An arginine on one strand of the YlxR domain-containing protein from Thermoanaerobacteraceae sets the character of the site considered here. It belongs to a basic patch, on a surface that also offers two methionines and a helix bearing a small alanine. The binder is a helical minibinder of 92 residues. All structures and binding effects below are inferred by computation, and none is measured.

Target sequence: MKAKKIPMRMCLGCQEMKPKKELLRIVKKAHSNDIQVDLTGKMSGRGCYICKNIDCLEKALKSKKIERALETSLTEDIIEQMRKEVSNE

Starting binder: SIISMLEEVIESLMNGIFDKRVENIALNALRRIEEILRRRKVNPYLARDIRKSIRKIKGLIDKALEGDKEARVFIIKFAQMLIDGLEEIESQ

Predicted starting complex, target first:
Amino acid sequence: MKAKKIPMRMCLGCQEMKPKKELLRIVKKAHSNDIQVDLTGKMSGRGCYICKNIDCLEKALKSKKIERALETSLTEDIIEQMRKEVSNE
Amino acid sequence: SIISMLEEVIESLMNGIFDKRVENIALNALRRIEEILRRRKVNPYLARDIRKSIRKIKGLIDKALEGDKEARVFIIKFAQMLIDGLEEIESQ
């Protein structure tokens, strides 16, 4: 059977299942404690997912779910980068 | 497949269902992942991350059976991390 299966992940903000390609991935890299925005979908590490809009990002930040999922704190620099990625001008 | 088992657990949780049958699917998937880690040469950092996610899920099961919504949300998150980890192993 050639059924195409679209990978789905739950957004930490709205807690709804969305196609993985529509989500911003935030990764704690496997080799270090660095947190990065994963623009490729291929970074090695523990990842969590957020819809690419400011409402979902702010909800996830306010609830601390990103930090709980990745078990580390977020710096202001990475938070600002996340905001830029979801706020396409 | 193990990924399909994890996806079934996630789908059940998204529908508000976590009973003994779903728990058994989850525990069976976790055991099979542990076997893969013993039988294959997996990057040690990836294996550590996978084992951490397994421990997190196991620690949340009792609360999830009791209906704790936050426990159920975090089982979904760690199961997604396991799916990501399994896909990485398969791409080696």
């Amino acid at each position: 059977m050639k059924a195409k299966k679209i990978p789905m992940r739950m957004c930490l903000g709205c807690q709804e299942m969305k196609p993985k390609k529509e989500l911003l991935r935030i990764v704690k890299k496997a080799h270090s404690n660095d947190i990065q925005v994963d623009l490729t979908g291929k970074m090695s590490g523990r990842g969590c997912y957020i819809c690419k809009n400011i409402d979902c990002l702010e909800k996830a930040l306010k609830s601390k779910k990103i930090e709980r999922a990745l078990e580390t704190s977020l710096t202001e620099d990475i938070i600002e980068q996340m905001r830029k990625e979801v706020s396409n001008e | 497949s193990i990924i399909s088992m994890l996806e079934e657990v996630i789908e059940s949780l998204m529908n508000g269902i976590f009973d003994k049958r779903v728990e058994n699917i989850a525990l069976n998937a976790l055991r099979r992942i542990e076997e893969i880690l013993r039988r294959r040469k997996v990057n040690p950092y990836l294996a550590r991350d996978i084992r951490k996610s397994i421990r997190k899920i196991k620690g949340l099961i009792d609360k999830a059976l009791e209906g704790d919504k936050e426990a159920r949300v975090f089982i979904i998150k760690f199961a997604q991390m396991l799916i990501d980890g399994l896909e990485e192993i398969e791409s080696q």

Binder helix 4 supplies much of the interface, with helices 1 and 3 also reaching the target. Every swap is made in the binder, and each mutant is compared with the baseline, meaning the best design so far.

## Mutant 1: positions 56 and 84

The swaps are lysine 56 to glutamine in helix 3 and aspartate 84 to glycine in helix 4. Lys56 forms a salt bridge with target Glu71, while Asp84 pairs with target Arg9 and Arg25 and hydrogen-bonds to target Tyr49. The double mutant's predicted binding is on par with that of the baseline, which stays.

Gln56 hydrogen-bonds to target Arg46 and Glu71, and Gly84 makes no lasting contact. The lost salt bridges may bring little net benefit, since charges must shed water to pair, or one swap may offset the other.

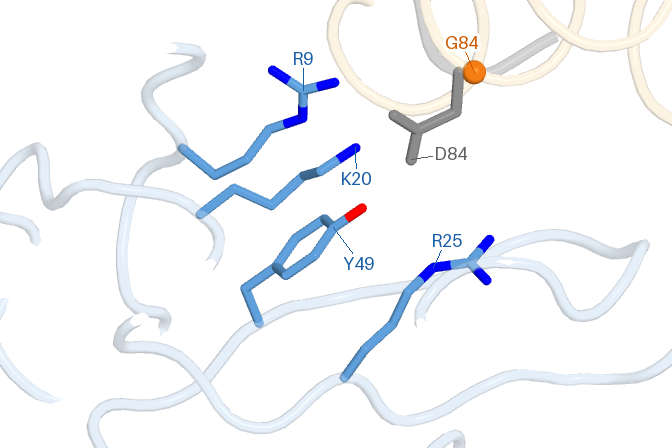
Aspartate 84 to glycine, with the old side chain in gray, the new residue in orange, and target Arg9, Lys20, Arg25 and Tyr49 in blue. These views use one predicted model apiece and draw its polar contacts as dashes; the text goes by what most predictions agree on, which may be fewer bonds.

## Mutant 2: position 70

Glutamate 70 to methionine replaces a helix 4 residue that pairs with target Arg68. All told, the mutant is predicted to bind about as well, and the baseline stands. Met70 rests against target Lys65, so nonpolar contact may make up for the missing salt bridge.

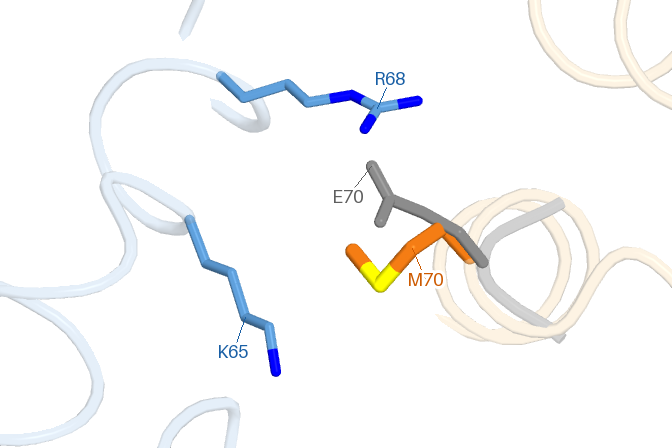
Glutamate 70 to methionine, with target Lys65 and Arg68.

## Mutant 3: position 84

Aspartate 84 to isoleucine puts a branched hydrocarbon where the acid meets target Arg9, Arg25 and Tyr49. This swap worsens predicted binding greatly and is dropped.

Ile84 lies against target Tyr49, and the whole binder shifts, with helix 3 losing its hold on target Ala30 and His31. Glycine also removed the charge and was tolerated, albeit alongside another swap, so the likelier problem is nonpolar bulk in a polar spot.

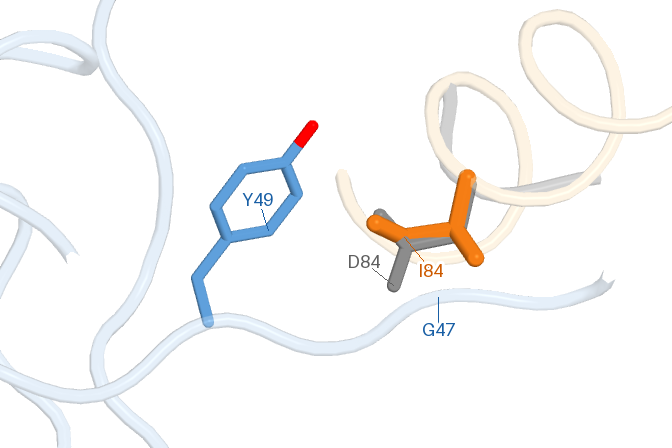
Aspartate 84 to isoleucine, with the old binder laid onto the new pose and target Gly47 and Tyr49 drawn.

## Mutant 4: position 87

Glutamate 87 to tyrosine changes the other helix 4 acid that pairs with target Arg9. The swap seems to leave computed affinity intact, and it is not adopted. Tyr87 finds no stable partner. The salt bridge may be dispensable because binder Asp84 still engages the same arginine.

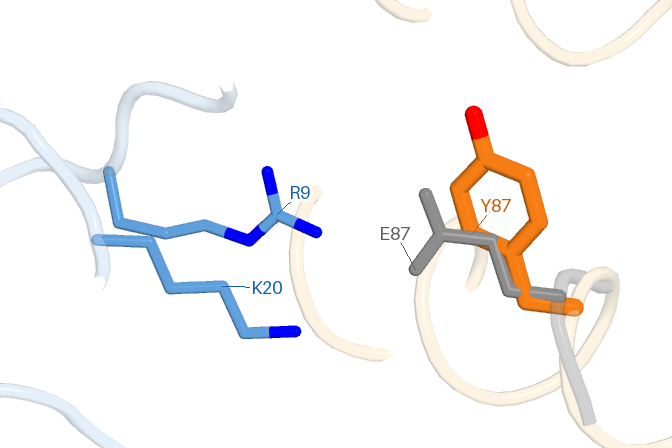
Glutamate 87 to tyrosine, with target Arg9 and Lys20.

## Mutant 5: positions 52 and 80

Lysine 52 to arginine comes with glutamine 80 to methionine. In helix 3, Lys52 lies along target Arg46 and pairs with target Glu71. In helix 4, Gln80 touches target Arg9 and Met10 and hydrogen-bonds to the latter's backbone. The result is a large loss of predicted affinity, and the pair is rejected.

The mutant cannot be placed reliably on the target, so its contacts are unknown. Methionine lacks the amide that makes the backbone hydrogen bond, a plausible cause, but this mutant alone cannot separate the swaps.

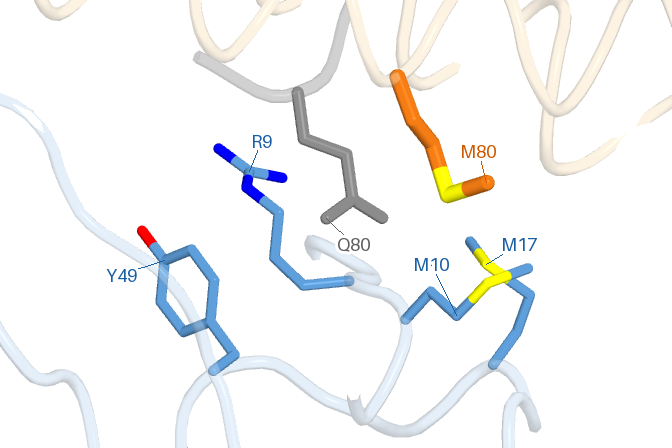
Glutamine 80 to methionine, with target Arg9, Met10, Met17 and Tyr49.

## Mutant 6: position 88

Glutamate 88 to arginine reverses a charge late in helix 4, where Glu88 touches and hydrogen-bonds to target Ser44. The mutant's modelled binding is weaker than that of the baseline, which is retained.

Arg88 bonds instead to the backbone of target Lys42. That probably fails to repay the loss of the serine contact and the cost of adding positive charge near a basic surface.

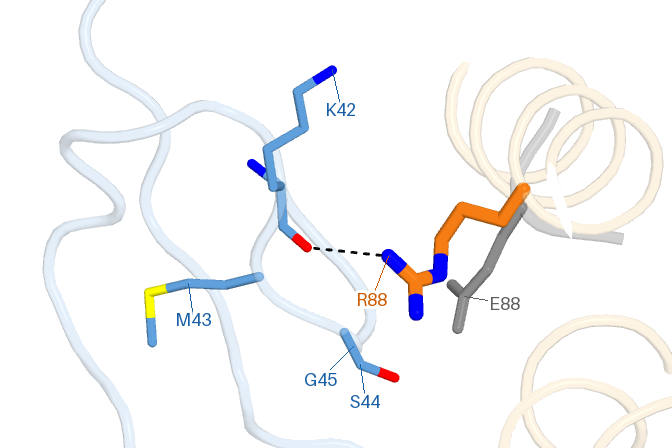
Glutamate 88 to arginine, with target Lys42, Met43, Ser44 and Gly45.

## Mutant 7: position 56

Lysine 56 to arginine changes the helix 3 partner of target Glu71. All told, this mutant is predicted to bind more strongly, and it becomes the baseline.

Arg56 keeps the salt bridge, and elsewhere binder Glu70 settles against target Arg68. Arginine's longer reach and broad guanidinium group may give better pairing geometry with the glutamate.

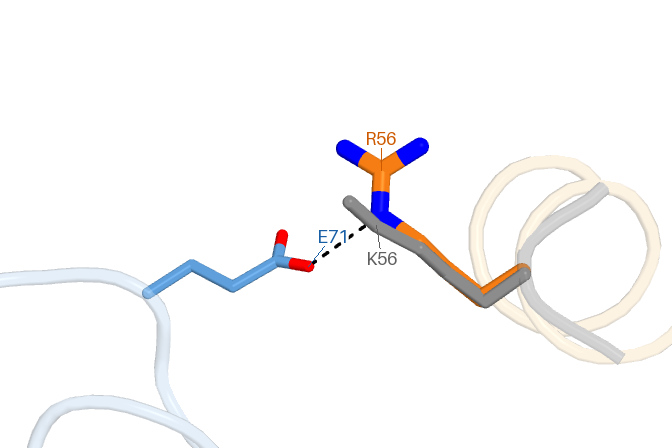
Lysine 56 to arginine, with target Glu71.

## Mutant 8: positions 13 and 14

Helix 1 takes leucine 13 to isoleucine and methionine 14 to tyrosine. Leu13 has no persistent target contact, while Met14 leans on target Met10 and Met17. Considered together, the swaps improve predicted binding, and both join the baseline.

Ile13 likewise stays off the target. Tyr14 lies against target Glu16 and Met17 and hydrogen-bonds to the glutamate. A ring with a hydroxyl suits such a mixed surface, but Ile13 could act through the binder's own packing, so neither swap gets sole credit.

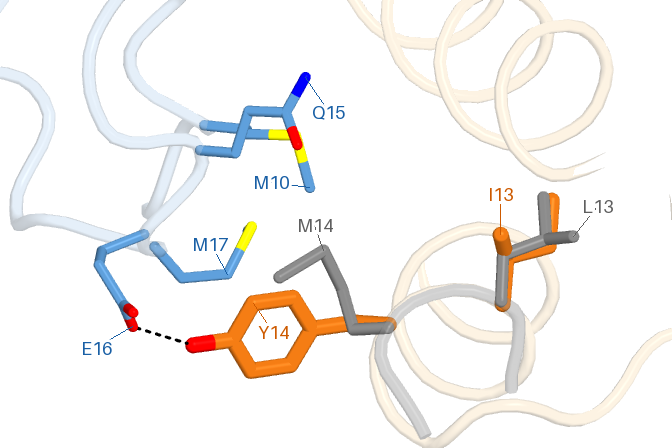
Methionine 14 to tyrosine and leucine 13 to isoleucine, with target Met10, Gln15, Glu16 and Met17.

## Mutant 9: position 78

Phenylalanine 78 to arginine alters a helix 4 residue that only grazes target Arg46, Ala69 and Glu71. The swap diminishes computed affinity and is discarded.

Arg78 pairs with target Glu71 and bonds to the backbone of target Ala69, but it also approaches the positive target Arg46. Binder Ser53 loses its hydrogen bond to that arginine, and binder Glu70 lets go of target Arg68. Repulsion and disturbed neighbors probably outweigh the new bonds.

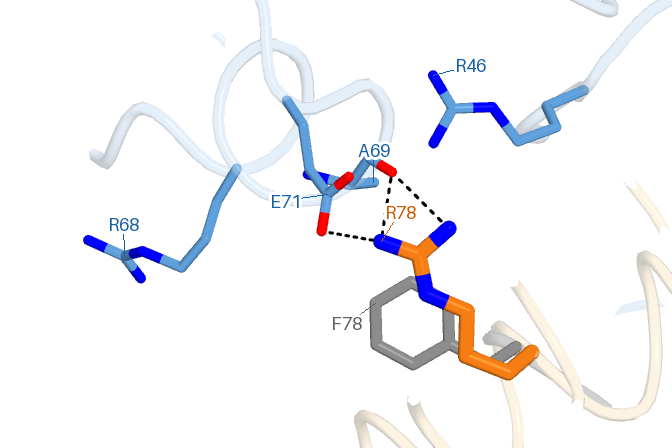
Phenylalanine 78 to arginine, with target Arg46, Arg68, Ala69 and Glu71.

## Mutant 10: position 52

Lysine 52 to arginine now appears alone. Lys52 pairs with target Glu71, lies along target Arg46 and sits near target Lys28. Predicted affinity is roughly at parity, so the lysine stays.

Arg52 reproduces these contacts, including the nearness to like charges. Although the baseline has changed since mutant 5, this points to glutamine 80 to methionine as the likelier source of that loss.

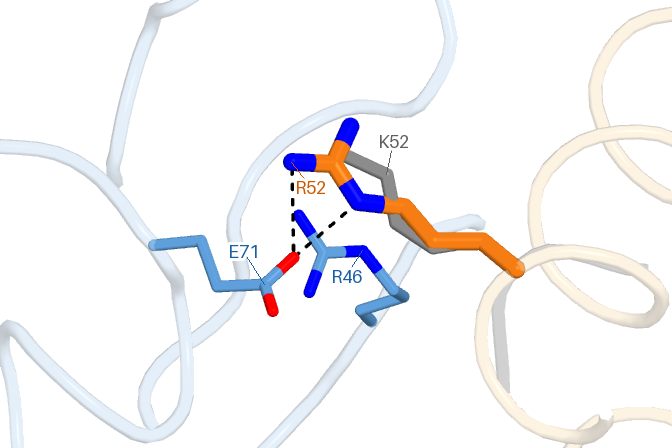
Lysine 52 to arginine, with target Arg46 and Glu71.

## Mutant 11: position 7

Glutamate 7 to lysine reverses a charge in helix 1. Glu7 pairs with target Lys5 in the starting design but has no regular partner in this baseline. The mutant's binding is predicted to be weaker, and it is set aside.

Lys7 has no regular partner either, so direct contacts do not explain the result. Longer-range repulsion from the basic target is one possibility.

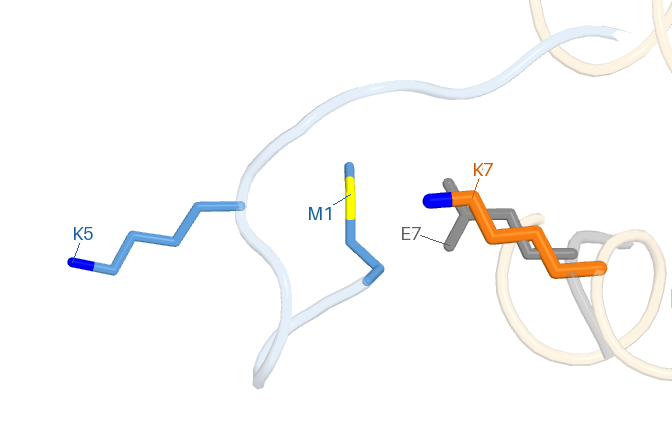
Glutamate 7 to lysine, with target Met1 and Lys5.

## Mutant 12: positions 48 and 76

Arginine 48 to lysine in helix 3 accompanies isoleucine 76 to methionine in helix 4. Arg48 just brushes target Ala30, and Ile76 presses on target Met10. All told, the mutant is expected to bind far more weakly, and neither swap is kept.

Lys48 makes no sustained contact, while Met76 still meets target Met10. Such modest changes do not account for so large a loss. Methionine's flexibility may carry a cost, but either swap could be responsible.

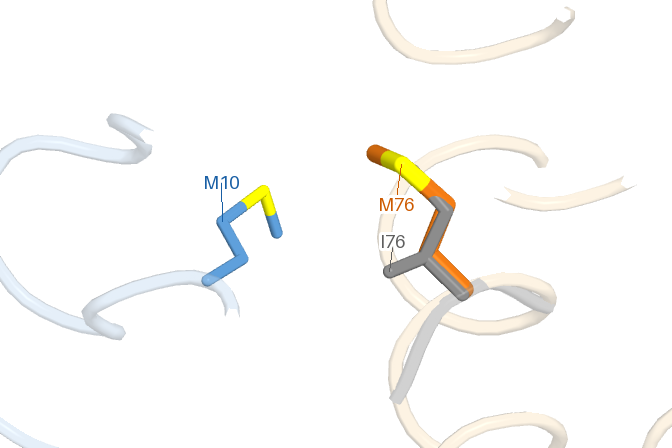
Isoleucine 76 to methionine, with target Met10.

## Mutant 13: position 77

Consider lysine 77 to valine, in helix 4, where the lysine runs along target Met10 and Leu12. It improves predicted binding greatly and enters the baseline.

Val77 sits against target Ala69. All three of these target residues are nonpolar, so the gain probably comes from no longer holding a charge in greasy surroundings without a partner. A compact hydrocarbon avoids that penalty.

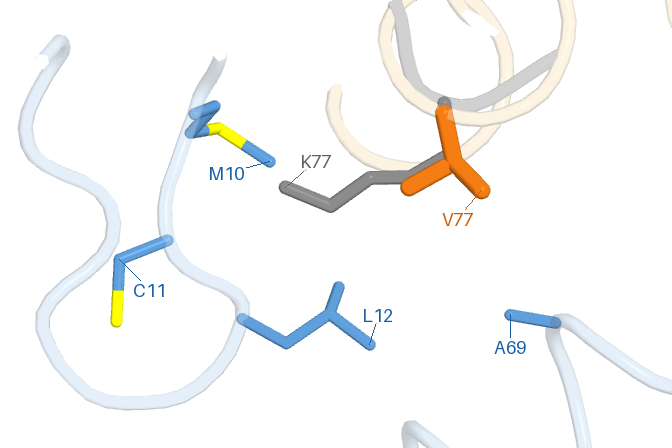
Lysine 77 to valine, with target Met10, Cys11, Leu12 and Ala69.

## Mutant 14: position 14

Tyrosine 14 to asparagine removes the helix 1 ring that touches target Glu16 and Met17 and hydrogen-bonds to the former. Modelled affinity seems essentially intact, and the baseline keeps its tyrosine.

Asn14 retains only the contact with target Met17. The ring and its hydrogen bond thus appear optional, which cautions against crediting them for the gain in mutant 8.

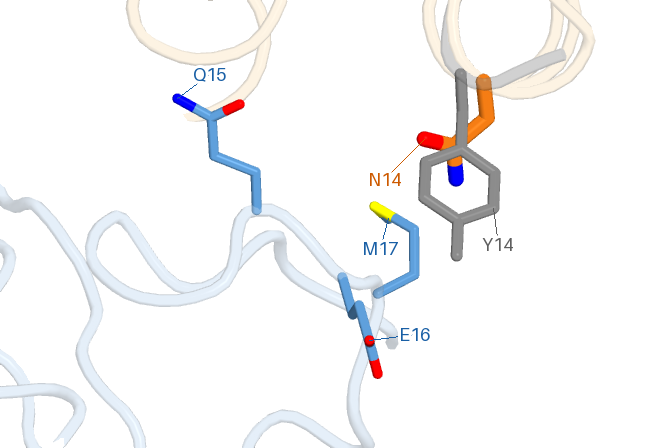
Tyrosine 14 to asparagine, with target Gln15, Glu16 and Met17.

## Mutant 15: position 74

Phenylalanine 74 to methionine changes the helix 4 residue covering target Lys65, Arg68 and Ala69. The prediction is near parity in affinity, so Phe74 remains. Met74 still reaches target Arg68 and Ala69, suggesting that a sizeable nonpolar side chain suffices, aromatic or not.

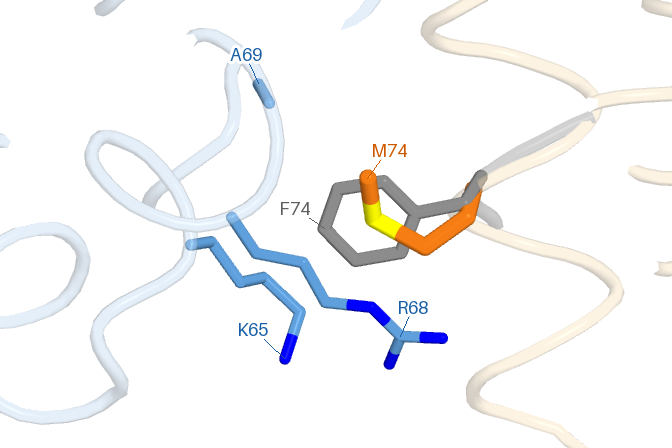
Phenylalanine 74 to methionine, with target Lys65, Arg68 and Ala69.

## Mutant 16: positions 11 and 70

Glutamate 11 to glutamine in helix 1 comes with glutamate 70 to aspartate in helix 4. Glu11 hardly reaches target Lys5, whereas Glu70 forms salt bridges with target Lys65 and Arg68. Predicted binding is on par with that of the baseline, and neither swap is adopted.

Gln11 has no settled contact, and the shorter Asp70 only skims the two basic residues. As in mutant 2, salt bridges from position 70 appear to contribute little.

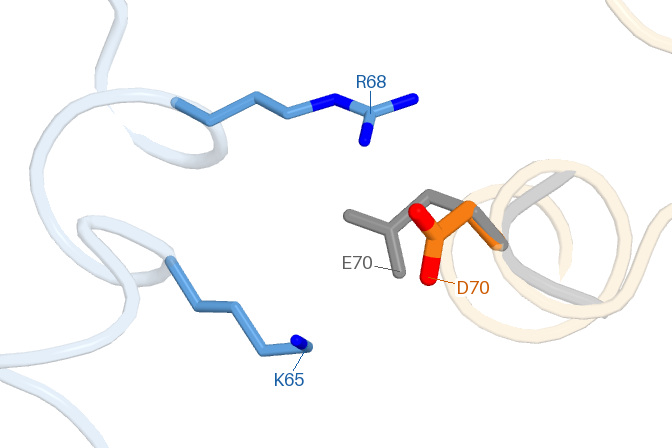
Glutamate 70 to aspartate, with target Lys65 and Arg68.

## The design and its target

The best design overall is mutant 13, which carries leucine 13 to isoleucine, methionine 14 to tyrosine, lysine 56 to arginine and lysine 77 to valine. Its interface is modelled with confidence, and it is predicted to bind far better than the start.

Final binder: SIISMLEEVIESIYNGIFDKRVENIALNALRRIEEILRRRKVNPYLARDIRKSIRRIKGLIDKALEGDKEARVFIIVFAQMLIDGLEEIESQ

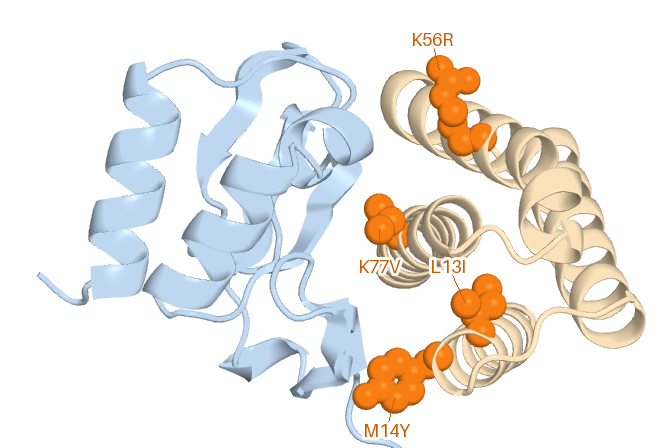
The whole final complex, with the target in pale blue, the binder in pale orange and the side chains that differ from the start as orange spheres.

The predictions favor a nonpolar center on binder helix 4, facing target Met10 and Ala69. That means valine rather than lysine at 77 and phenylalanine or methionine at 74, alongside Ile76 and the untested Met81. Around this center they favor polar contacts: binder Arg56 with target Glu71, binder Glu88 with target Ser44, and probably binder Gln80 with the backbone of target Met10. In the binder, Ile13 and Tyr14 help as a pair, although asparagine also serves at 14, and Arg48 and Ile76 are best kept because changing them together is costly.

Binder positions 70 and 87 tolerate losing their salt bridges, and 52 accepts lysine or arginine. Aspartate suits 84, facing the basic patch around target Arg9, though its charge may be dispensable. The predictions argue against branched nonpolar bulk at 84, and against new positive charge at 7, 78 or 88 on a binder for this already basic target.